# Substitutions in a minibinder against a PucR family regulator

The target is a PucR family transcriptional regulator from Streptomycetaceae.

Target sequence: MLNPLDAPAAVEAAAEPLEDLLDDINHVVSVQLYPVVAVAASGRDDIGKLAQAVLDAGYWRDQFASVLSVLEPARSWREVVHRAATESGLMPWYQFVERTPDQIRHAGELAYGIADLIESHLGPVRTAAEVAIILANPGALWTRQLLLVSDEWATVLHLRVDH

Starting binder sequence: MSKKERDKIQREKVFDFHMFELNRIIKSAAKDFNADEKLKEKYQKKYEEKGKKAFEEITDPFSYAKEMQRLLQQVLKEFAEEARQ

This is the structural model for those sequences.
Amino acid sequence: MLNPLDAPAAVEAAAEPLEDLLDDINHVVSVQLYPVVAVAASGRDDIGKLAQAVLDAGYWRDQFASVLSVLEPARSWREVVHRAATESGLMPWYQFVERTPDQIRHAGELAYGIADLIESHLGPVRTAAEVAIILANPGALWTRQLLLVSDEWATVLHLRVDH
Amino acid sequence: MSKKERDKIQREKVFDFHMFELNRIIKSAAKDFNADEKLKEKYQKKYEEKGKKAFEEITDPFSYAKEMQRLLQQVLKEFAEEARQ
């Protein structure tokens, strides 16, 4: 129903309240969706090539995508996003700001909302994988990337903590 | 526990986390580039040595985490460049 090519802009808008909730005086949280690319029928079998195609569609030079692990079941990608939002970026040693139980619940609701929004544009995610991106421009405290593949579309969800 | 001791413990966790991440990423990248174990081990050791040096030079855990992330990207870039020759 929704246009998949609009997903990055939609996620940018939906991420803003979550980013505001999670931001700290010393830390900037960013939730971004990379450009959406079409999956050719034969391309679904090689998720490494799909991840690279997503990177190649963007403006990033000298980047290489490497698939670290495939999530099983695929739908567990939603829990990865939820944990990132509720556990301050998936780094157990890292503590942004003390949060009340209500703030934690709200962050989780926003995270699930972003996941739902992605599927509303792309359709159900059939394959999800953690991807490392070998970047030419370091600067983050932490990043986490998820390749998300539906029947027809592929993208990368990028979670980032900057200083 | 003192702030100094708490900071050291946090830096230890940062070091361990980033060593685990480098090892995981470089194993995957080595497979992708068809790089041998010797090249992978060279850059694993290089990162470890730089991480230990930075551990002694940087006492603030957030500054240390930022430096460890910078070093991670530097080492992976150098590895990728050498592996693709």

Every structure and binding outcome here is a computed prediction, not a measurement.

## Round 1

What do Glu21Gln and Leu76Ile do to the starting binder?

The pair is predicted to be damaging, so the starting design stays. In helix 1, Glu21 only grazes the target's Arg144, whereas Gln21 rests against target Trp142. In helix 3, Ile76 meets target Ile134 more fully than leucine does. Losing a negative charge near Arg144 may outweigh the added packing.

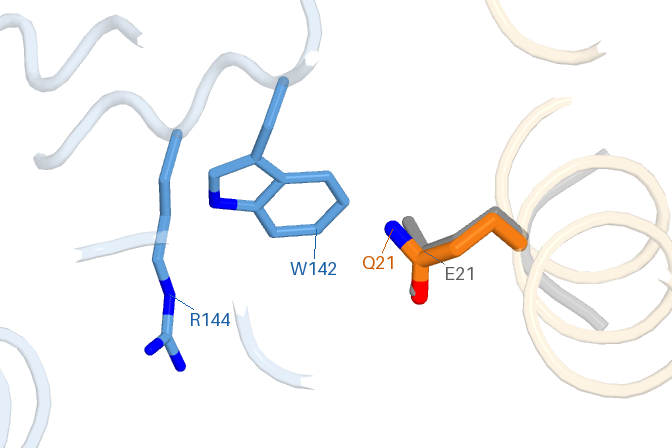
Glu21Gln beside target Trp142 and Arg144, with the old side chain gray, the new one orange and target residues blue. Throughout, dashed lines are the polar contacts of just the one model drawn; the description keeps to bonds found in a majority of the models.

## Round 2

How does the starting design respond to Arg24Pro and Asp32Tyr in helix 1?

The predicted effect is severely damaging, and the variant cannot be placed reliably on the target. Originally, Arg24 forms a salt bridge with target Glu130, while Asp32 lies against target Phe64 and hydrogen-bonds to Ser66. Proline removes the charge and probably distorts the helix, and tyrosine may be too bulky to replace aspartate.

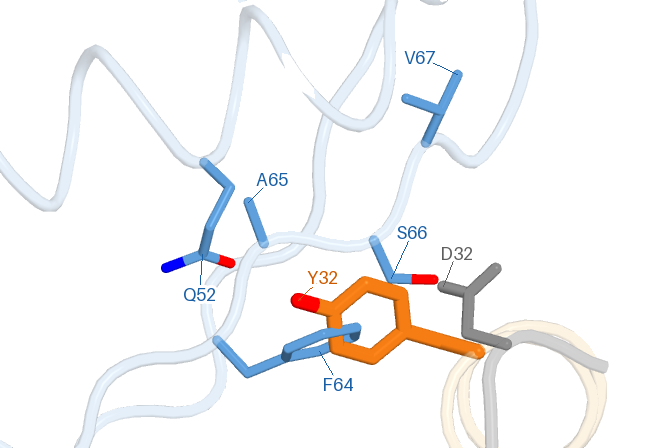
Asp32Tyr, with the variant superimposed on the earlier pose, near target Phe64, Ala65, Ser66 and Val67.

## Round 3

What follows from Phe33Lys in helix 1 and Leu76Phe in helix 3?

Together they are predicted to be highly damaging. Phe33 leans on the target's Phe64, but Lys33 finds no lasting partner. Phe76 reaches target Ala132 and Ile134. Despite some new packing elsewhere, binder Ile25 loses Ala132, and binder Ser28 and Asp32 lose their hydrogen bonds to target Ser66, suggesting that helix 1 is unsettled.

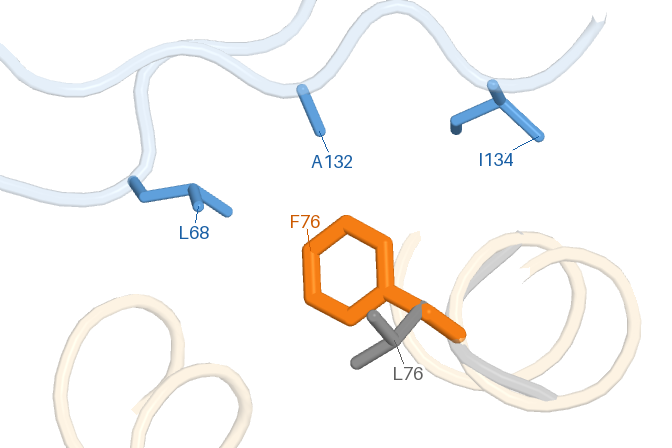
Leu76Phe, with the old binder superimposed on the new pose, near target Leu68, Ala132 and Ile134.

## Round 4

Suppose the binder takes Ala29Lys and Leu76Ile. How does it fare?

This combination is predicted to be severely damaging, leaving no dependable bound arrangement. Ala29, in helix 1, sits just within reach of target Ser66 and Ile134, and Leu76 also skims Ile134. Since the Ile76 variant of round 1 still docks, the likelier problem is a long, charged lysine where there is little room.

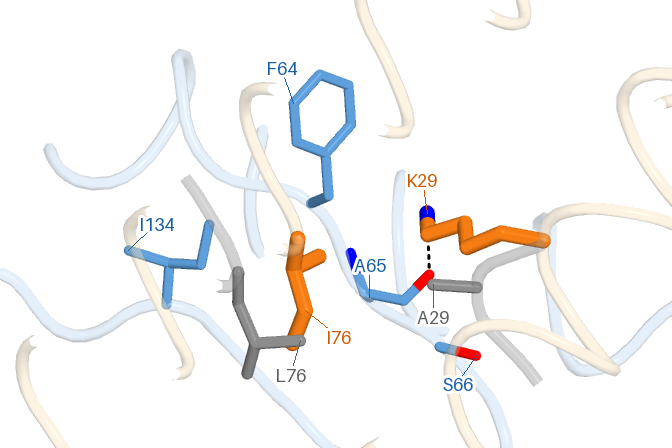
Ala29Lys and Leu76Ile near target Phe64, Ala65, Ser66 and Ile134.

## Round 5

What happens when Glu21Asp and Arg24Ala shorten two side chains in helix 1?

The change is predicted to be very damaging, and the binder's placement becomes uncertain. Alanine cannot keep Arg24's salt bridge to target Glu130, and aspartate may fall short of target Arg144, which Glu21 only just reaches. Removing Arg24's positive charge from beside Arg144 apparently does not compensate.

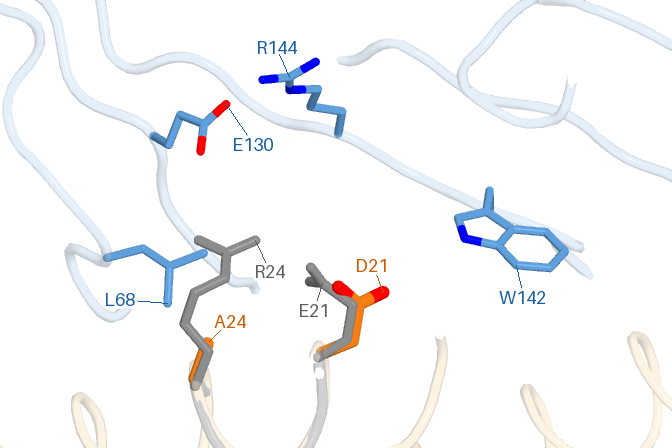
Arg24Ala and Glu21Asp with target Leu68, Glu130, Trp142 and Arg144.

## Round 6

How do Ser28Asn and Asp32Tyr, a turn apart in helix 1, affect the binder?

They are expected to be severely damaging, and no trustworthy pose emerges. In the starting design, Ser28 and Asp32 both hydrogen-bond to target Ser66, and Ser28 also bonds to the backbone of target Val67. Larger side chains plausibly spoil this close polar fit against the target strand.

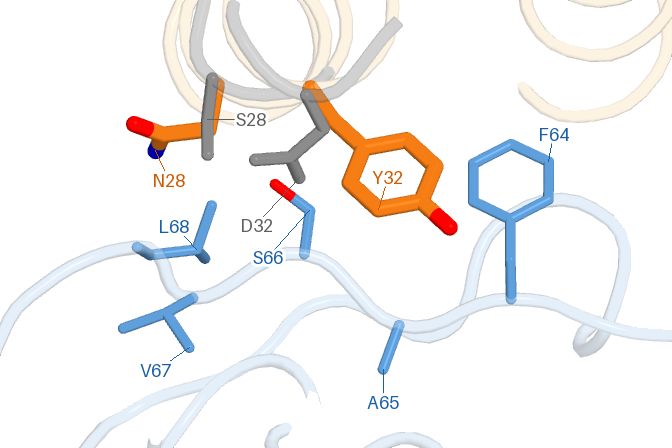
Ser28Asn and Asp32Tyr along the target stretch from Phe64 to Leu68.

## Round 7

What comes of placing two tyrosines in helix 3, through Ala65Tyr and Gln69Tyr?

The pair is predicted to be highly damaging. Binder position 65 trades the target's Trp93 for Tyr94 and Leu141, bonding to the latter's backbone. Tyr69 keeps glutamine's contacts with target Ala140 and Leu141, adding Trp142 and a hydrogen bond to Thr143. Binder Phe62 shifts from Tyr94 to Leu141. These gains do not explain the result, though crowding at position 65 might.

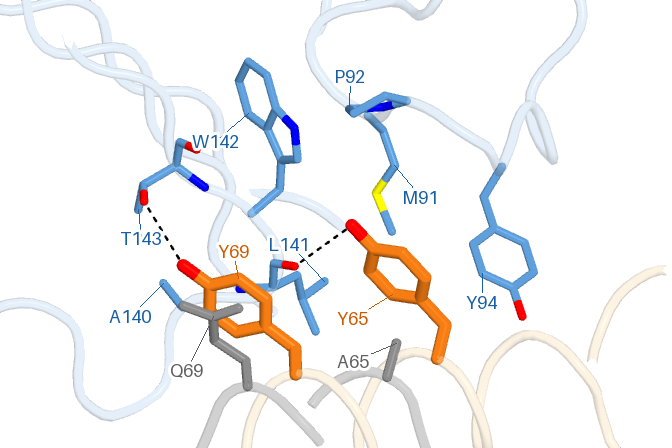
Gln69Tyr and Ala65Tyr among target Tyr94, Ala140, Leu141, Trp142 and Thr143.

## Round 8

Where do Lys13Asn and Ala29Asp, both in helix 1, leave the binder?

Their predicted effect is severely damaging, with no reliable docking, so the starting design remains the best design so far. Lys13 only brushes target Trp93, as Ala29 does target Ser66 and Ile134. Together with round 4, this suggests that position 29 has trouble housing a larger side chain of either charge, although neither is tested alone.

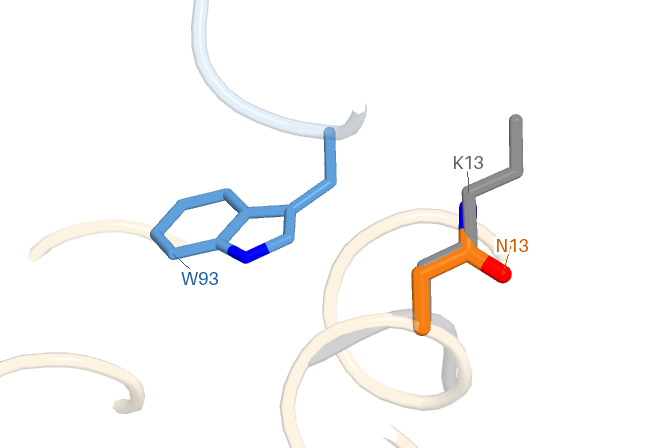
Lys13Asn beside target Trp93, with the variant superimposed on the earlier pose.

## Round 9

What is the effect of Lys66Arg and Ala80Leu in helix 3?

The pair is predicted to be advantageous, and both substitutions are carried forward. Lys66 hardly reaches target Gly139 and Leu141, whereas Arg66 hydrogen-bonds to the Gly139 backbone and forms a salt bridge with target Asp162. Ala80 has no stable partner, but Leu80 settles against target Phe64 and Ile134. Arginine's broad charged group and leucine's longer nonpolar reach may both contribute.

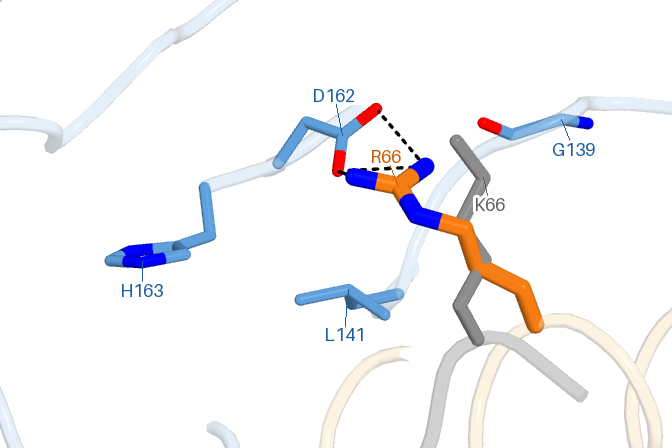
Lys66Arg with target Gly139, Leu141, Asp162 and His163.

## Round 10

With Arg66 and Leu80 in place, what do Asp32Gln and Ala65Met do to the binder?

Relative to the best design so far, they are predicted to be very damaging. Gln32 retains the hydrogen bond to target Ser66 but leaves Phe64. Met65 keeps target Trp93 and adds Met91 and Leu141. Meanwhile, binder Glu21 loses the salt bridge to target Arg144 that it has in the round 9 design. As in round 7, bulk at position 65 may disturb the fit.

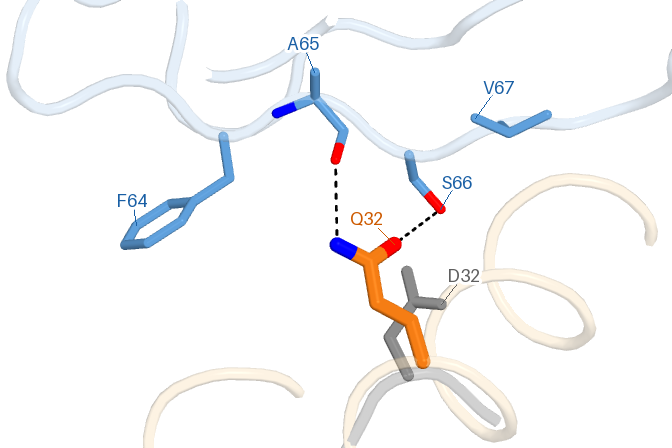
Asp32Gln beside target Phe64, Ala65, Ser66 and Val67.

## Round 11

How does the best design so far respond to Gln10Ala and Leu76Ile?

These substitutions are predicted to be damaging. Gln10, in helix 1, lies against target Trp93 and hydrogen-bonds to its backbone, while alanine scarcely reaches it. Position 76 contacts target Ile134 with either side chain. Helix 3 gains some packing, but binder Asp32 and Phe33 leave target Phe64, and Asp32 loses its bond to Ser66. A looser helix 1 may be the cost.

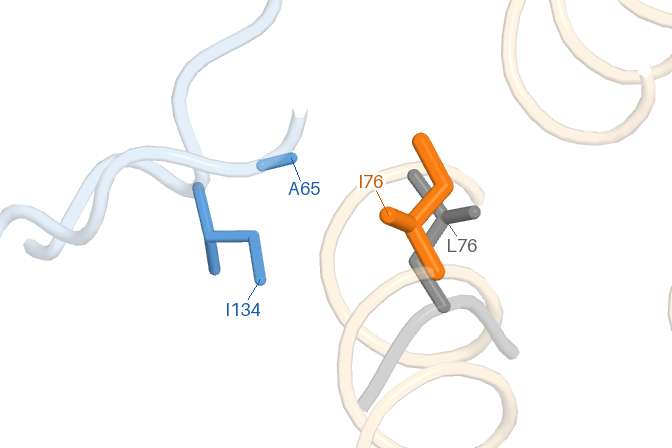
Leu76Ile next to target Ala65 and Ile134.

## Round 12

What if the binder instead receives Glu21Gln and Ala65Gly?

The predicted result is damaging. Gln21 gives up the salt bridge to target Arg144 and merely grazes Trp142, while Gly65 loses alanine's contact with target Trp93. Binder Arg24 picks up target Leu68 and Ser69, but binder Arg66 loses its bond to Gly139. The missing charge, the missing methyl group or glycine's weak preference for helices could each matter.

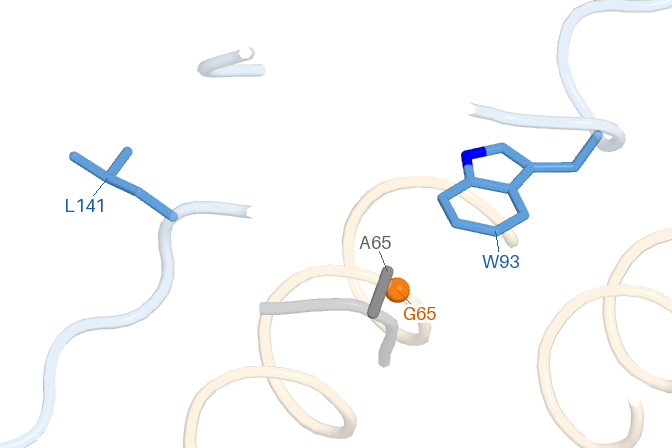
Ala65Gly near target Trp93 and Leu141.

## Round 13

How do Gln10Met and Lys13Gly, early in helix 1, compare with the best design so far?

They are predicted to be damaging. Met10 gives up the backbone hydrogen bond to target Trp93 but lies against both Trp93 and Phe96. Lys13 rests on Trp93 in the round 9 design, whereas Gly13 only skims target Pro92. Binder Phe17 also loses Trp93, and binder Phe62 loses Tyr94. Glycine may loosen the helix beside this aromatic loop.

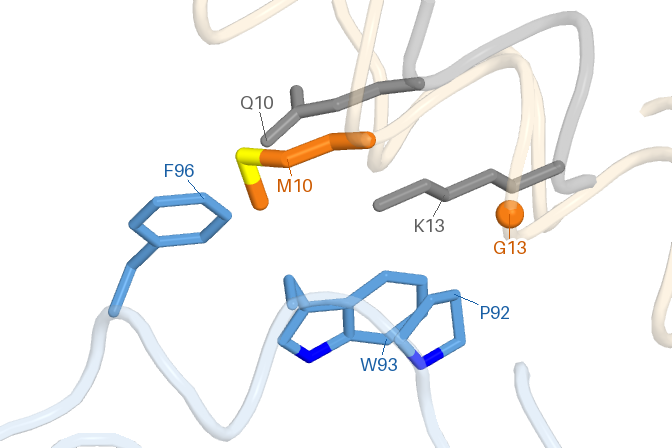
Gln10Met and Lys13Gly with target Pro92, Trp93 and Phe96.

## Round 14

What results from Val14Leu in helix 1 and Phe62His in helix 3?

The combination is expected to be damaging. Leu14 touches target Trp93 as valine does, though binder Gln10 loses its packing there. Phe62 nestles among target Tyr94, Leu141 and His163, while His62 keeps His163, hydrogen-bonds to Tyr94 and leaves Leu141. The site may prefer a nonpolar ring, or leucine may crowd Gln10.

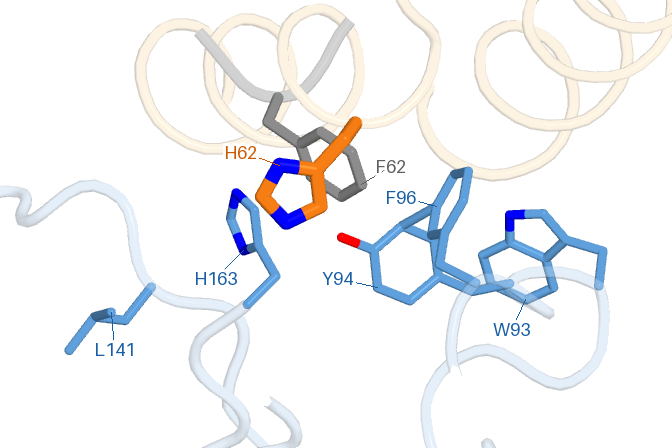
Phe62His among target Trp93, Tyr94, Phe96, Leu141 and His163.

## Round 15

What do Glu21Ala and Arg24Pro do in the middle of helix 1?

They are predicted to be severely damaging, and no convincing complex forms. Glu21's salt bridge to target Arg144 and Arg24's to target Glu130 both become impossible. Proline may also bend the helix, but the alanine variant of round 5 fares similarly, so distortion need not be the explanation.

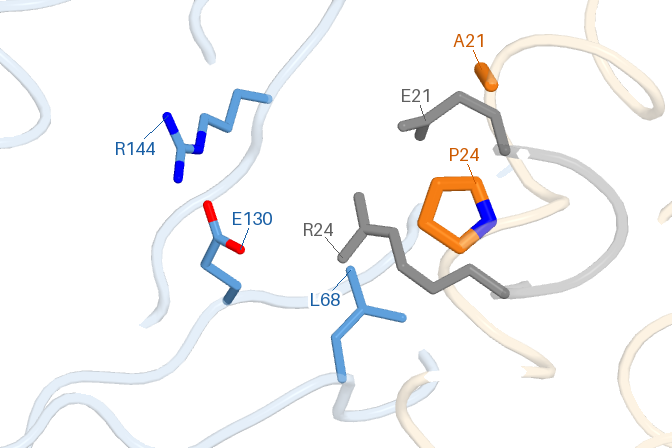
Arg24Pro and Glu21Ala near target Leu68, Glu130 and Arg144.

## Round 16

How does the binder fare with Gln10Met and Gln69Phe?

This pair is predicted to be advantageous, and both substitutions are kept. Met10 again exchanges a hydrogen bond for packing across target Trp93 and Phe96. Gln69 only brushes its surroundings in the round 9 design, whereas Phe69 fits among target Leu135, Pro138, Ala140, Leu141, Trp142 and Thr143. Binder His18 and Glu21 gain contact with Trp142, although some contacts go, including Arg66's bond to target Gly139. The contrast with round 13 could reflect adding Phe69, keeping Lys13, or both.

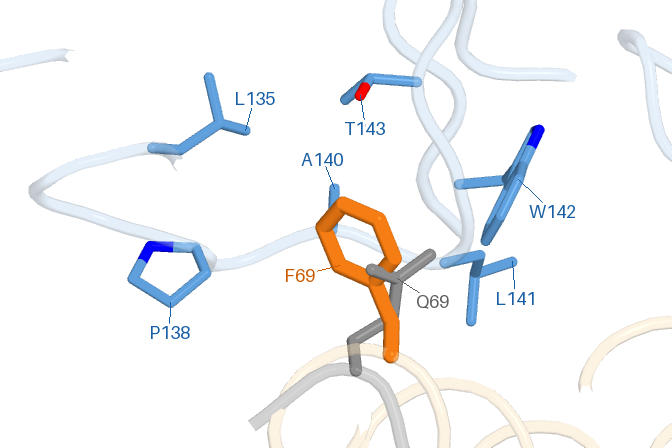
Gln69Phe with target Leu135, Pro138, Ala140, Leu141, Trp142 and Thr143.

## What this target wants

The best design overall carries Gln10Met, Lys66Arg, Gln69Phe and Ala80Leu, a set predicted to be strongly advantageous over the start.

Final binder sequence: MSKKERDKIMREKVFDFHMFELNRIIKSAAKDFNADEKLKEKYQKKYEEKGKKAFEEITDPFSYAREMFRLLQQVLKEFLEEARQ

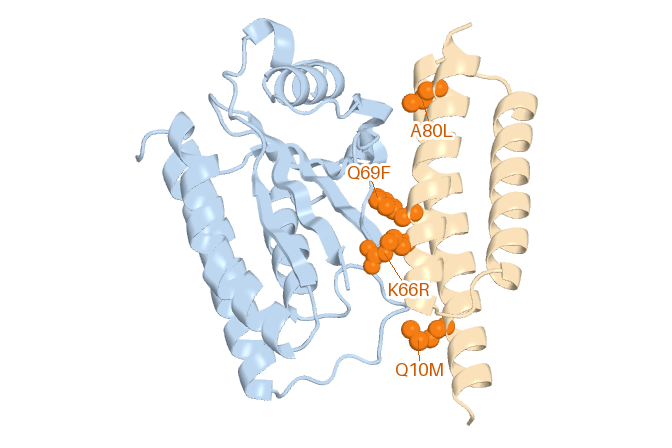
The final complex, with the target pale blue, the binder pale orange and side chains that differ from the start as orange spheres.

Because substitutions come in pairs, the preferences of single positions are inferences. Along helix 1, the predictions favor packing around the target's aromatic residues: binder Met10, Lys13, Val14 and Phe17 cover Trp93, with Met10 also reaching Phe96 and Phe17 reaching Trp142. Further along, they favor complementary charges, with binder Glu21 facing Arg144 and binder Arg24 facing Glu130. Nonpolar Ile25 meets target Leu68 and Ala132, and the short, polar Ser28 and Asp32 bond to target Ser66.

On helix 3, the predictions favor phenylalanine at 62 against target Tyr94, alanine at 65 against Trp93, arginine at 66 for Asp162, and phenylalanine at 69 beside Leu141 and Trp142. Leucines at 76 and 80 cover target Ile134.

The predictions disfavor variants that put proline or glycine in these helices, disrupt the charge pairs, add charged bulk at binder position 29, or enlarge positions 28, 32 or 65. Extra packing appears most useful when the salt bridges and the hydrogen bonds to target Ser66 survive.